Interface swaps in a minibinder against a probable nicotinate-nucleotide adenylyltransferase

The starting design was an 83-residue minibinder that set its first and third helices and C-terminal tail against a probable nicotinate-nucleotide adenylyltransferase. All structures and binding outcomes here were computed predictions, and none was measured experimentally.

Target sequence: MKIGLYFGTFNPIHIGHLIIANHMAENSDLDQVWMVVTPHNPLKKKDTLLDDYQRLHLVNLATEDYPKLKPSDIEFKLPQPNYTVNTLAHLQDKFPSYEFSLIMGEDNLNSLHKWKNYEAILQNHQIYVYPRLNTDTIDNQFINHQKIHIIKAPIVEISSTFIRENIKNKKNIQPLLPPKVWKYIDHSNFYKK

Starting binder sequence: NKFIIRIVEERLDEAHNMVEKEYDKQVILEFLKNFKIFAEKLYKETPKDDKETVKFLKEAVELAKEMIAYMKVYIEEGQSFLH

Both helices gathered around the target loop bearing Pro42 and Leu43. Helix 3 continued past target Pro81 and Tyr83, and the tail lay along target Lys114, Trp115 and Lys116. Each candidate was made from, and compared with, the best design so far, termed the parent.

1. His16→Asp and Phe81→Asp replaced binder residues that both touched target Leu43. His16, in helix 1, also contacted target Lys44 and Lys45 and hydrogen-bonded to the Pro42 backbone. Predicted affinity diminished versus the parent. No reliable pose emerged, but short, charged side chains plausibly made poor neighbours for the leucine.

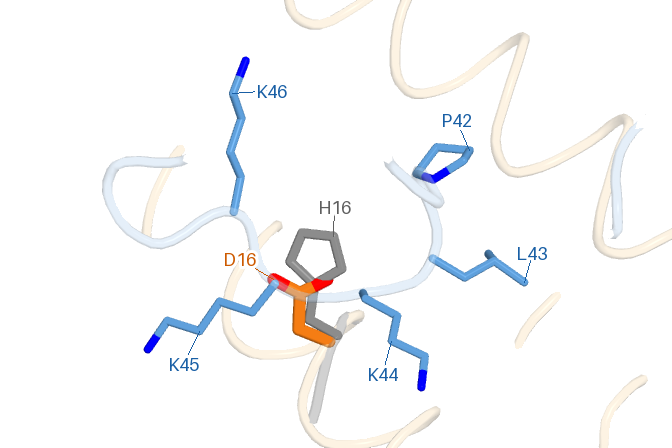
His16→Asp overlaid on the parent's pose near target Pro42 to Lys46, with the old side chain gray, the new one orange and target residues blue. Throughout, dashed lines are the polar contacts of just the one model drawn; only those that persist from model to model count as bonds in the text.

2. Met67→Ile and Val73→Phe altered helix 3, where the methionine had rested on target Pro42 and Leu43 and the valine on target Pro81. In silico, affinity declined. The binder could not be placed with confidence, and either branching at 67 or bulk at 73 may have spoiled the fit.

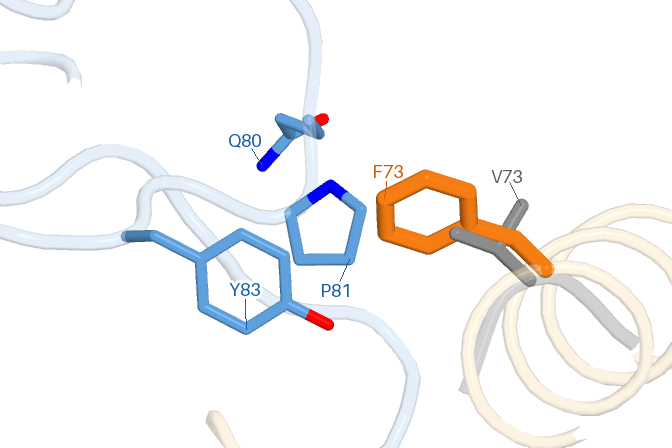
Val73→Phe overlaid on the parent's pose near target Gln80, Pro81 and Tyr83.

3. Tyr70→Gly removed a helix 3 ring that touched target Asn41, Pro42, Leu43, Gln80 and Pro81. Introduced into the parent, the swap loosened predicted binding. The pose became uncertain, probably because glycine left nothing to span the two target loops and favored the helix less.

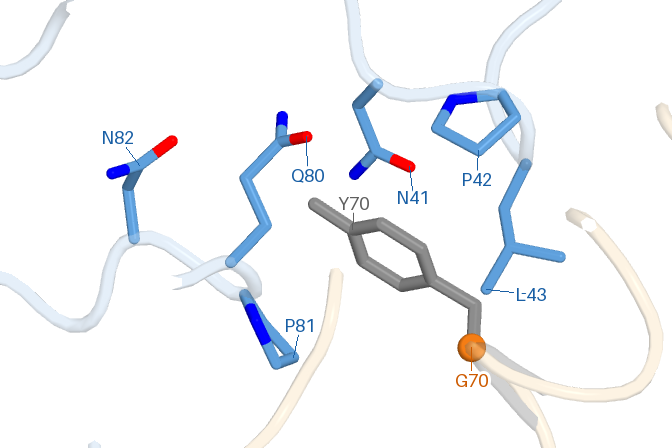
Tyr70→Gly overlaid on the parent's pose near target Pro42, Leu43 and Pro81.

4. Tyr70→Trp enlarged the same ring between the same target loops. Predicted affinity improved, and this candidate became the parent. Tryptophan touched the residues that tyrosine had, suggesting that its broader face covered them more fully.

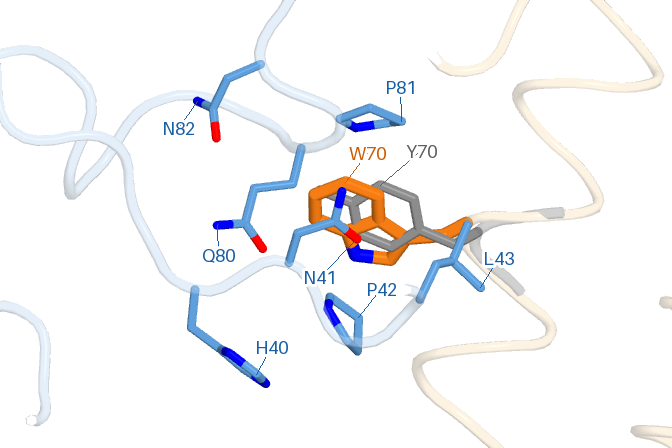
Tyr70→Trp with target Asn41, Pro42, Leu43, Gln80 and Pro81.

5. Glu66→Ala shortened a helix 3 residue lying against target Pro42, and Leu82→Pro replaced a tail residue lying against target Lys114. In silico, affinity fell relative to the parent. Ala66 still reached Pro42, but the pose shifted and Pro82 only grazed the region around target Phe7. Binder Tyr74 lost target Pro81 and Tyr83, which may have outweighed packing gained elsewhere.

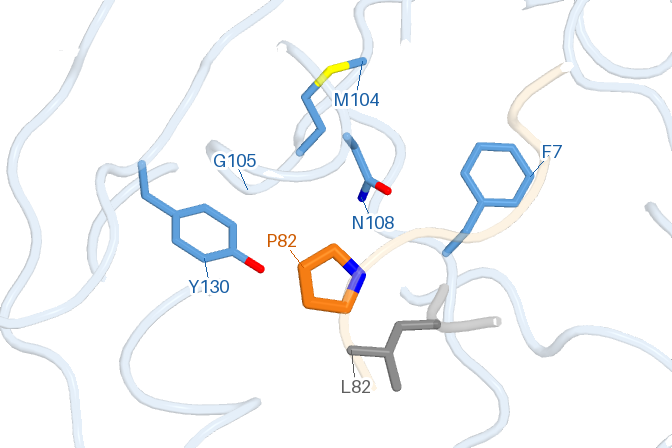
Leu82→Pro near target Phe7, Asn108 and Tyr130, with the parent overlaid on the new pose.

6. Leu63→Phe and Glu77→Arg changed helix 3 residues that had, respectively, touched target Pro42 and formed a salt bridge with target Lys116. Together, the swaps loosened modelled binding. In a different pose, Phe63 found no lasting partner, while Arg77 paired with target Glu75 and reached Phe7, Asn82 and Thr84. Reversing the charge beside the lysine may have disfavored the earlier arrangement.

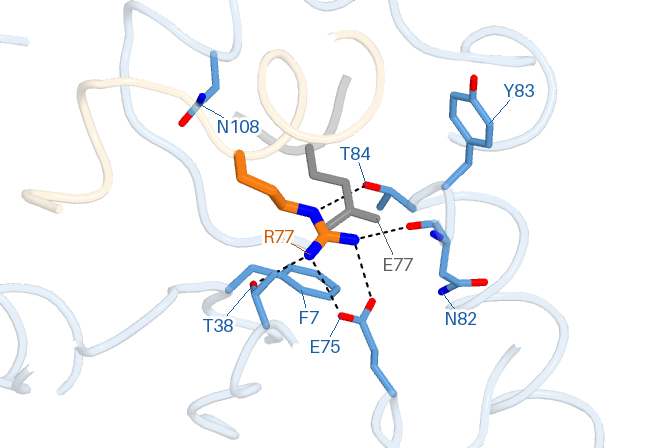
Glu77→Arg near target Phe7, Glu75 and Thr84, with the parent overlaid on the new pose.

7. Leu82→Asp and His83→Tyr changed the tail's tip. The leucine had touched target Lys114, while the histidine had touched target Trp115 and shared a backbone hydrogen bond with Thr84. Predicted affinity improved greatly, and both swaps were carried forward. The new residues only brushed the target near Thr9 and Lys44, so their own contacts did not explain the gain. A shift in pose may have contributed: binder Trp70 now hydrogen-bonded to target Gln80, and binder Ala69 and Val73 met target Pro81 and Tyr83, respectively.

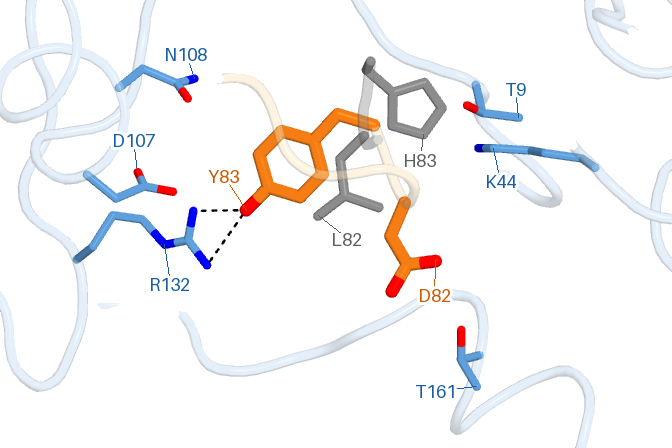
Leu82→Asp and His83→Tyr near target Thr9, Lys44 and Thr161, with the parent overlaid on the new pose.

8. Val73→Ile enlarged a residue seated on target Pro81 and Tyr83, and Gln79→Tyr replaced a tail residue that scarcely reached target Thr84. In silico, affinity declined. Ile73 added target Asn82 and Tyr79 hydrogen-bonded to Thr84, but binder Trp70 lost its bond to target Gln80. The added bulk may have nudged helix 3.

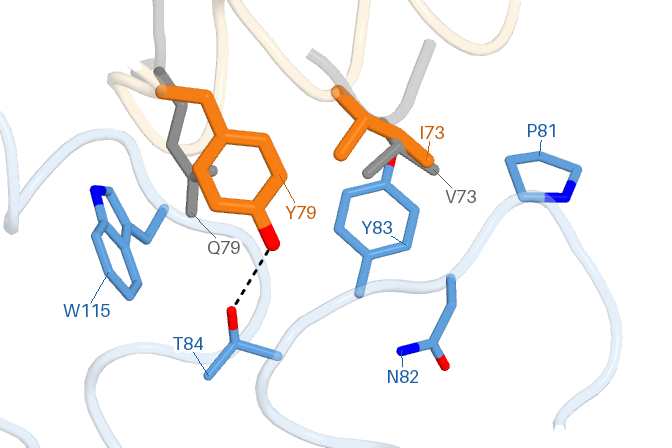
Val73→Ile and Gln79→Tyr with target Pro81 to Thr84 and Trp115.

9. Met67→Trp replaced a binder contact with target Pro42 and Leu43, and Tyr83→Gln replaced the binder's terminal ring, which had skimmed target Gly8, Thr9 and Lys44. Built into the parent, the pair greatly loosened predicted binding. Trp67 kept the packing and hydrogen-bonded to the Pro42 backbone, while the Gln83 backbone bonded to Thr9. However, binder His16 and Trp70 lost their bonds to target Pro42 and Gln80, possibly through crowding by the new indole.

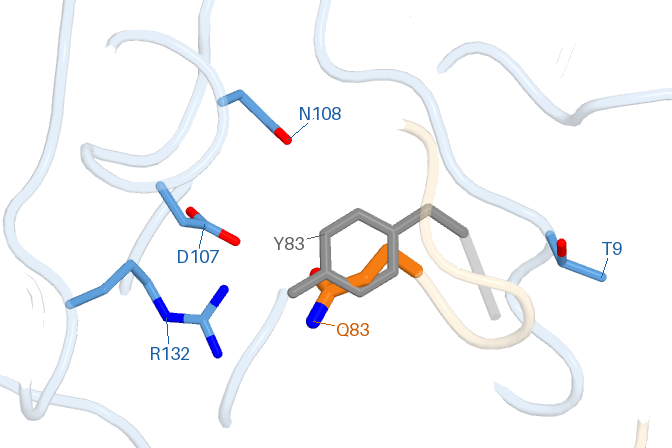
Binder Tyr83→Gln with target Thr9, Asp107, Asn108 and Arg132.

10. Glu77→Asp shortened a residue that lay against target Tyr83, Thr84 and Trp115 and hydrogen-bonded to the latter two. Predicted affinity diminished versus the parent. Aspartate kept those bonds but no longer packed against Thr84, and binder Trp70 lost its bond to target Gln80. With charge unchanged, glutamate's reach seemed to matter.

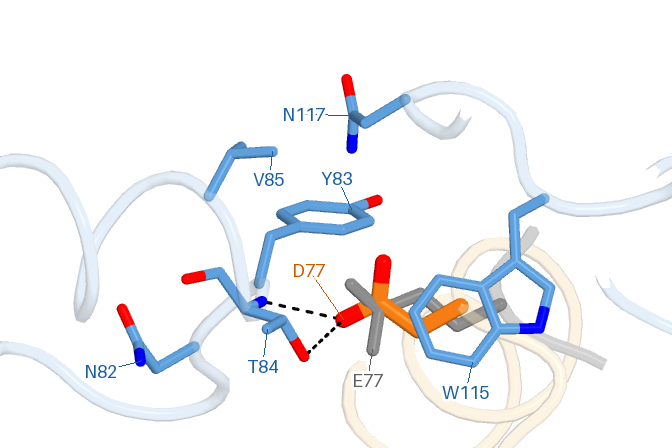
Glu77→Asp with target Tyr83, Thr84 and Trp115.

11. Glu77→Pro replaced the same residue, which bonded to target Thr84 through its side chain and to Trp115 through its backbone. In silico, affinity dropped sharply. No dependable pose was found; proline lacked the carboxylate and probably distorted the end of helix 3.

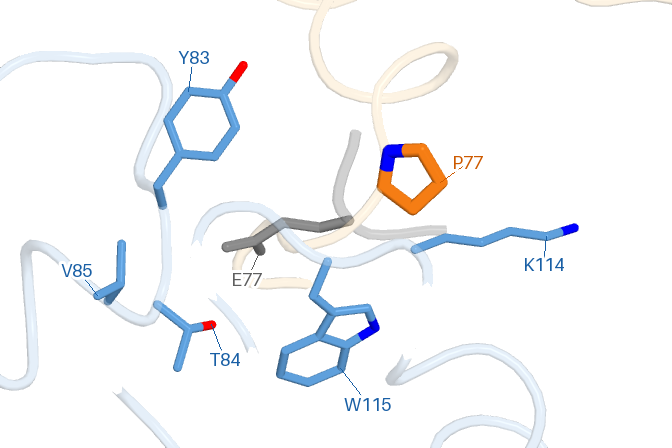
Glu77→Pro with target Tyr83, Thr84, Lys114 and Trp115.

12. Glu77→Leu removed the carboxylate bonded to target Thr84, and binder Tyr83→Gln removed the ring lying loosely near target Thr9. Together, the swaps weakened modelled binding. Leu77 retained only target Trp115, while Gln83 bonded to the backbone of target Phe7, Thr9 and Phe10. These gains apparently did not offset losing the bonds to target Thr84 and Gln80.

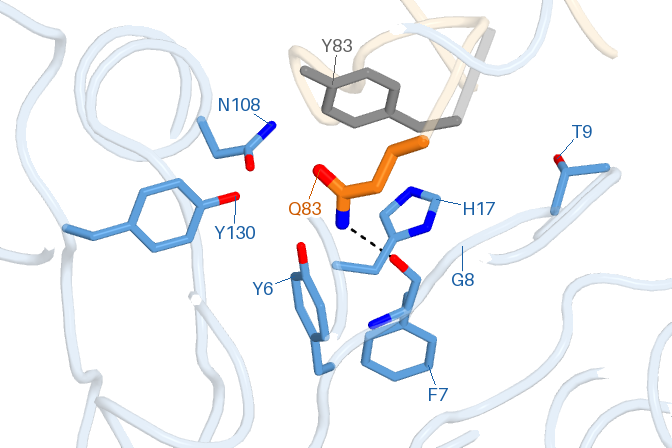
Binder Tyr83→Gln with target Phe7, Gly8 and Thr9.

13. Ala60→Thr changed a helix 3 residue with no persistent target contact, and Gln79→Trp replaced the glutamine at the edge of target Thr84. Predicted affinity improved, and this candidate became the parent. Thr60 stayed clear of the target, whereas Trp79 nestled against target Phe7, Met104, Asn108 and Trp115 and hydrogen-bonded to Thr84. Binder Asp82 also gained a hydrogen bond to target Thr161 and a salt bridge with Arg164. Filling this largely nonpolar site was a plausible cause, although neither swap was tested alone.

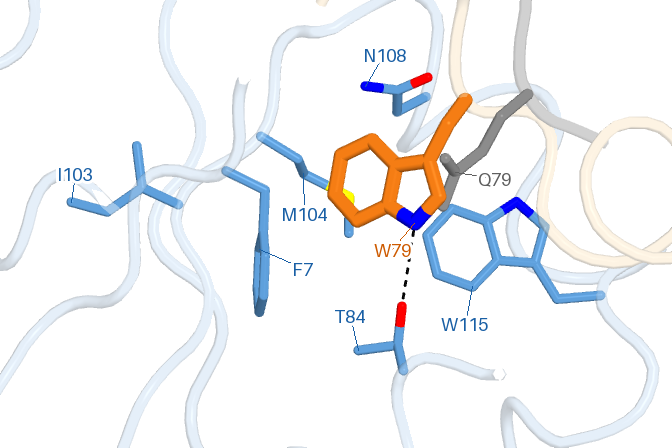
Gln79→Trp with target Phe7, Thr84, Met104, Asn108 and Trp115.

14. Glu77→Gln neutralized the carboxylate at target Thr84. Tyr83→His changed the binder's last residue, which by now touched target Phe7 and shared a backbone bond with Thr9. In silico, affinity declined. His83 kept similar contacts, but Gln77 lost its packing on Thr84 and its bond to that backbone, while gaining one to target Lys116. Binder Trp70 also lost target Asn82 and its bond to Gln80, suggesting a less well seated helix.

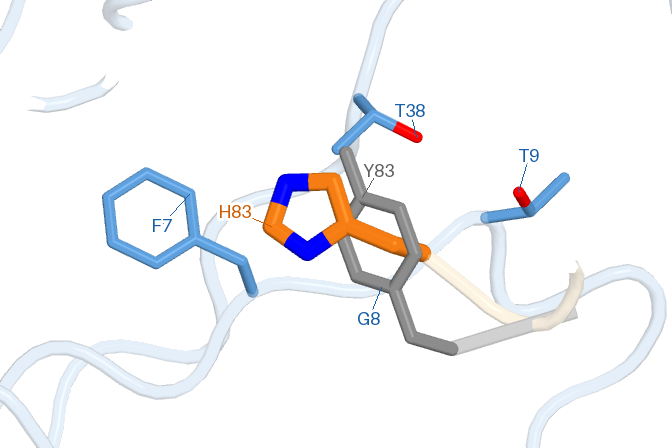
Binder Tyr83→His with target Phe7, Gly8, Thr9 and Thr38.

15. Glu76→Trp replaced a helix 3 residue that touched and hydrogen-bonded to target Tyr83 and Lys116, and binder Tyr83→Ala removed the ring beside target Phe7. Introduced into the parent, the pair loosened predicted binding. Trp76 kept the packing without the bonds, and Ala83 kept only the backbone bond to target Thr9. Binder Trp79 lost target Met104 and its bond to Thr84, so the tail may have been less secure.

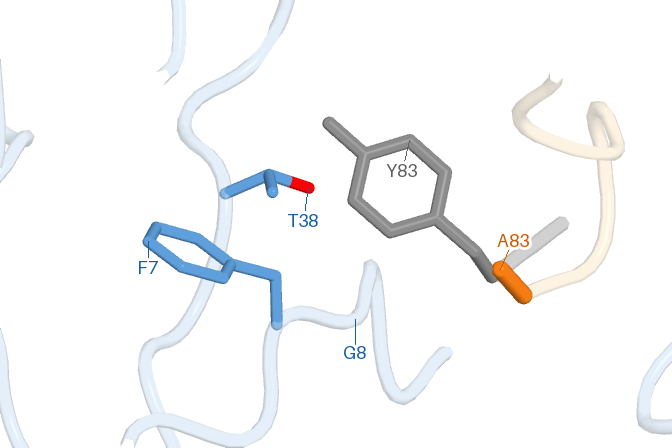
Binder Tyr83→Ala with target Phe7, Gly8 and Thr38.

The best design overall was candidate 13, carrying Ala60→Thr, Tyr70→Trp, Gln79→Trp, Leu82→Asp and His83→Tyr. Its predicted binding was far better than the starting design's, and its interface was modelled with confidence.

Final binder sequence: NKFIIRIVEERLDEAHNMVEKEYDKQVILEFLKNFKIFAEKLYKETPKDDKETVKFLKETVELAKEMIAWMKVYIEEGWSFDY

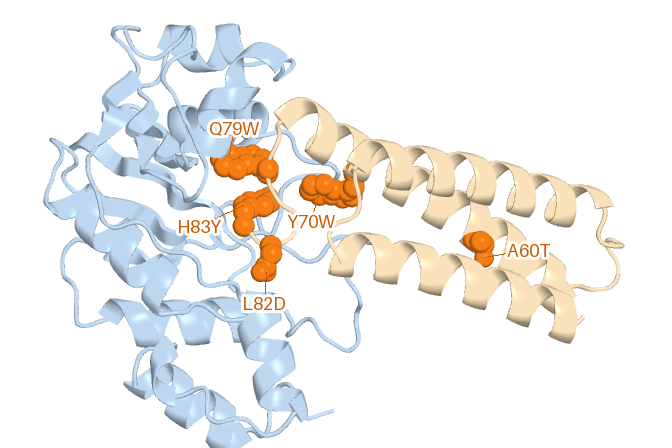
The final complex, with the target pale blue, the binder pale orange and side chains that differ from the start as orange spheres.

The predictions favored a large aromatic at binder position 70, preferably tryptophan, bridging the target's Pro42 and Pro81 loops, with binder His16, Val19, Met67, Met71 and Tyr74 surrounding target Leu43. At the end of helix 3, they favored glutamate at 77 to reach target Thr84. Paired swaps gave less direct support for binder Glu76 beside target Tyr83 and Lys116, binder Trp79 among target Phe7, Met104 and Trp115, binder Asp82 facing target Arg164, and binder Tyr83 against target Phe7.

The predictions disfavored glycine at binder position 70 and aspartate or proline at 77. Pairs that placed aspartates beside target Leu43, replaced binder Met67 or Glu77, or enlarged binder Val73 also fared worse. New hydrogen bonds were no guarantee of better predicted binding, particularly when existing ones, such as that between binder Trp70 and target Gln80, were lost.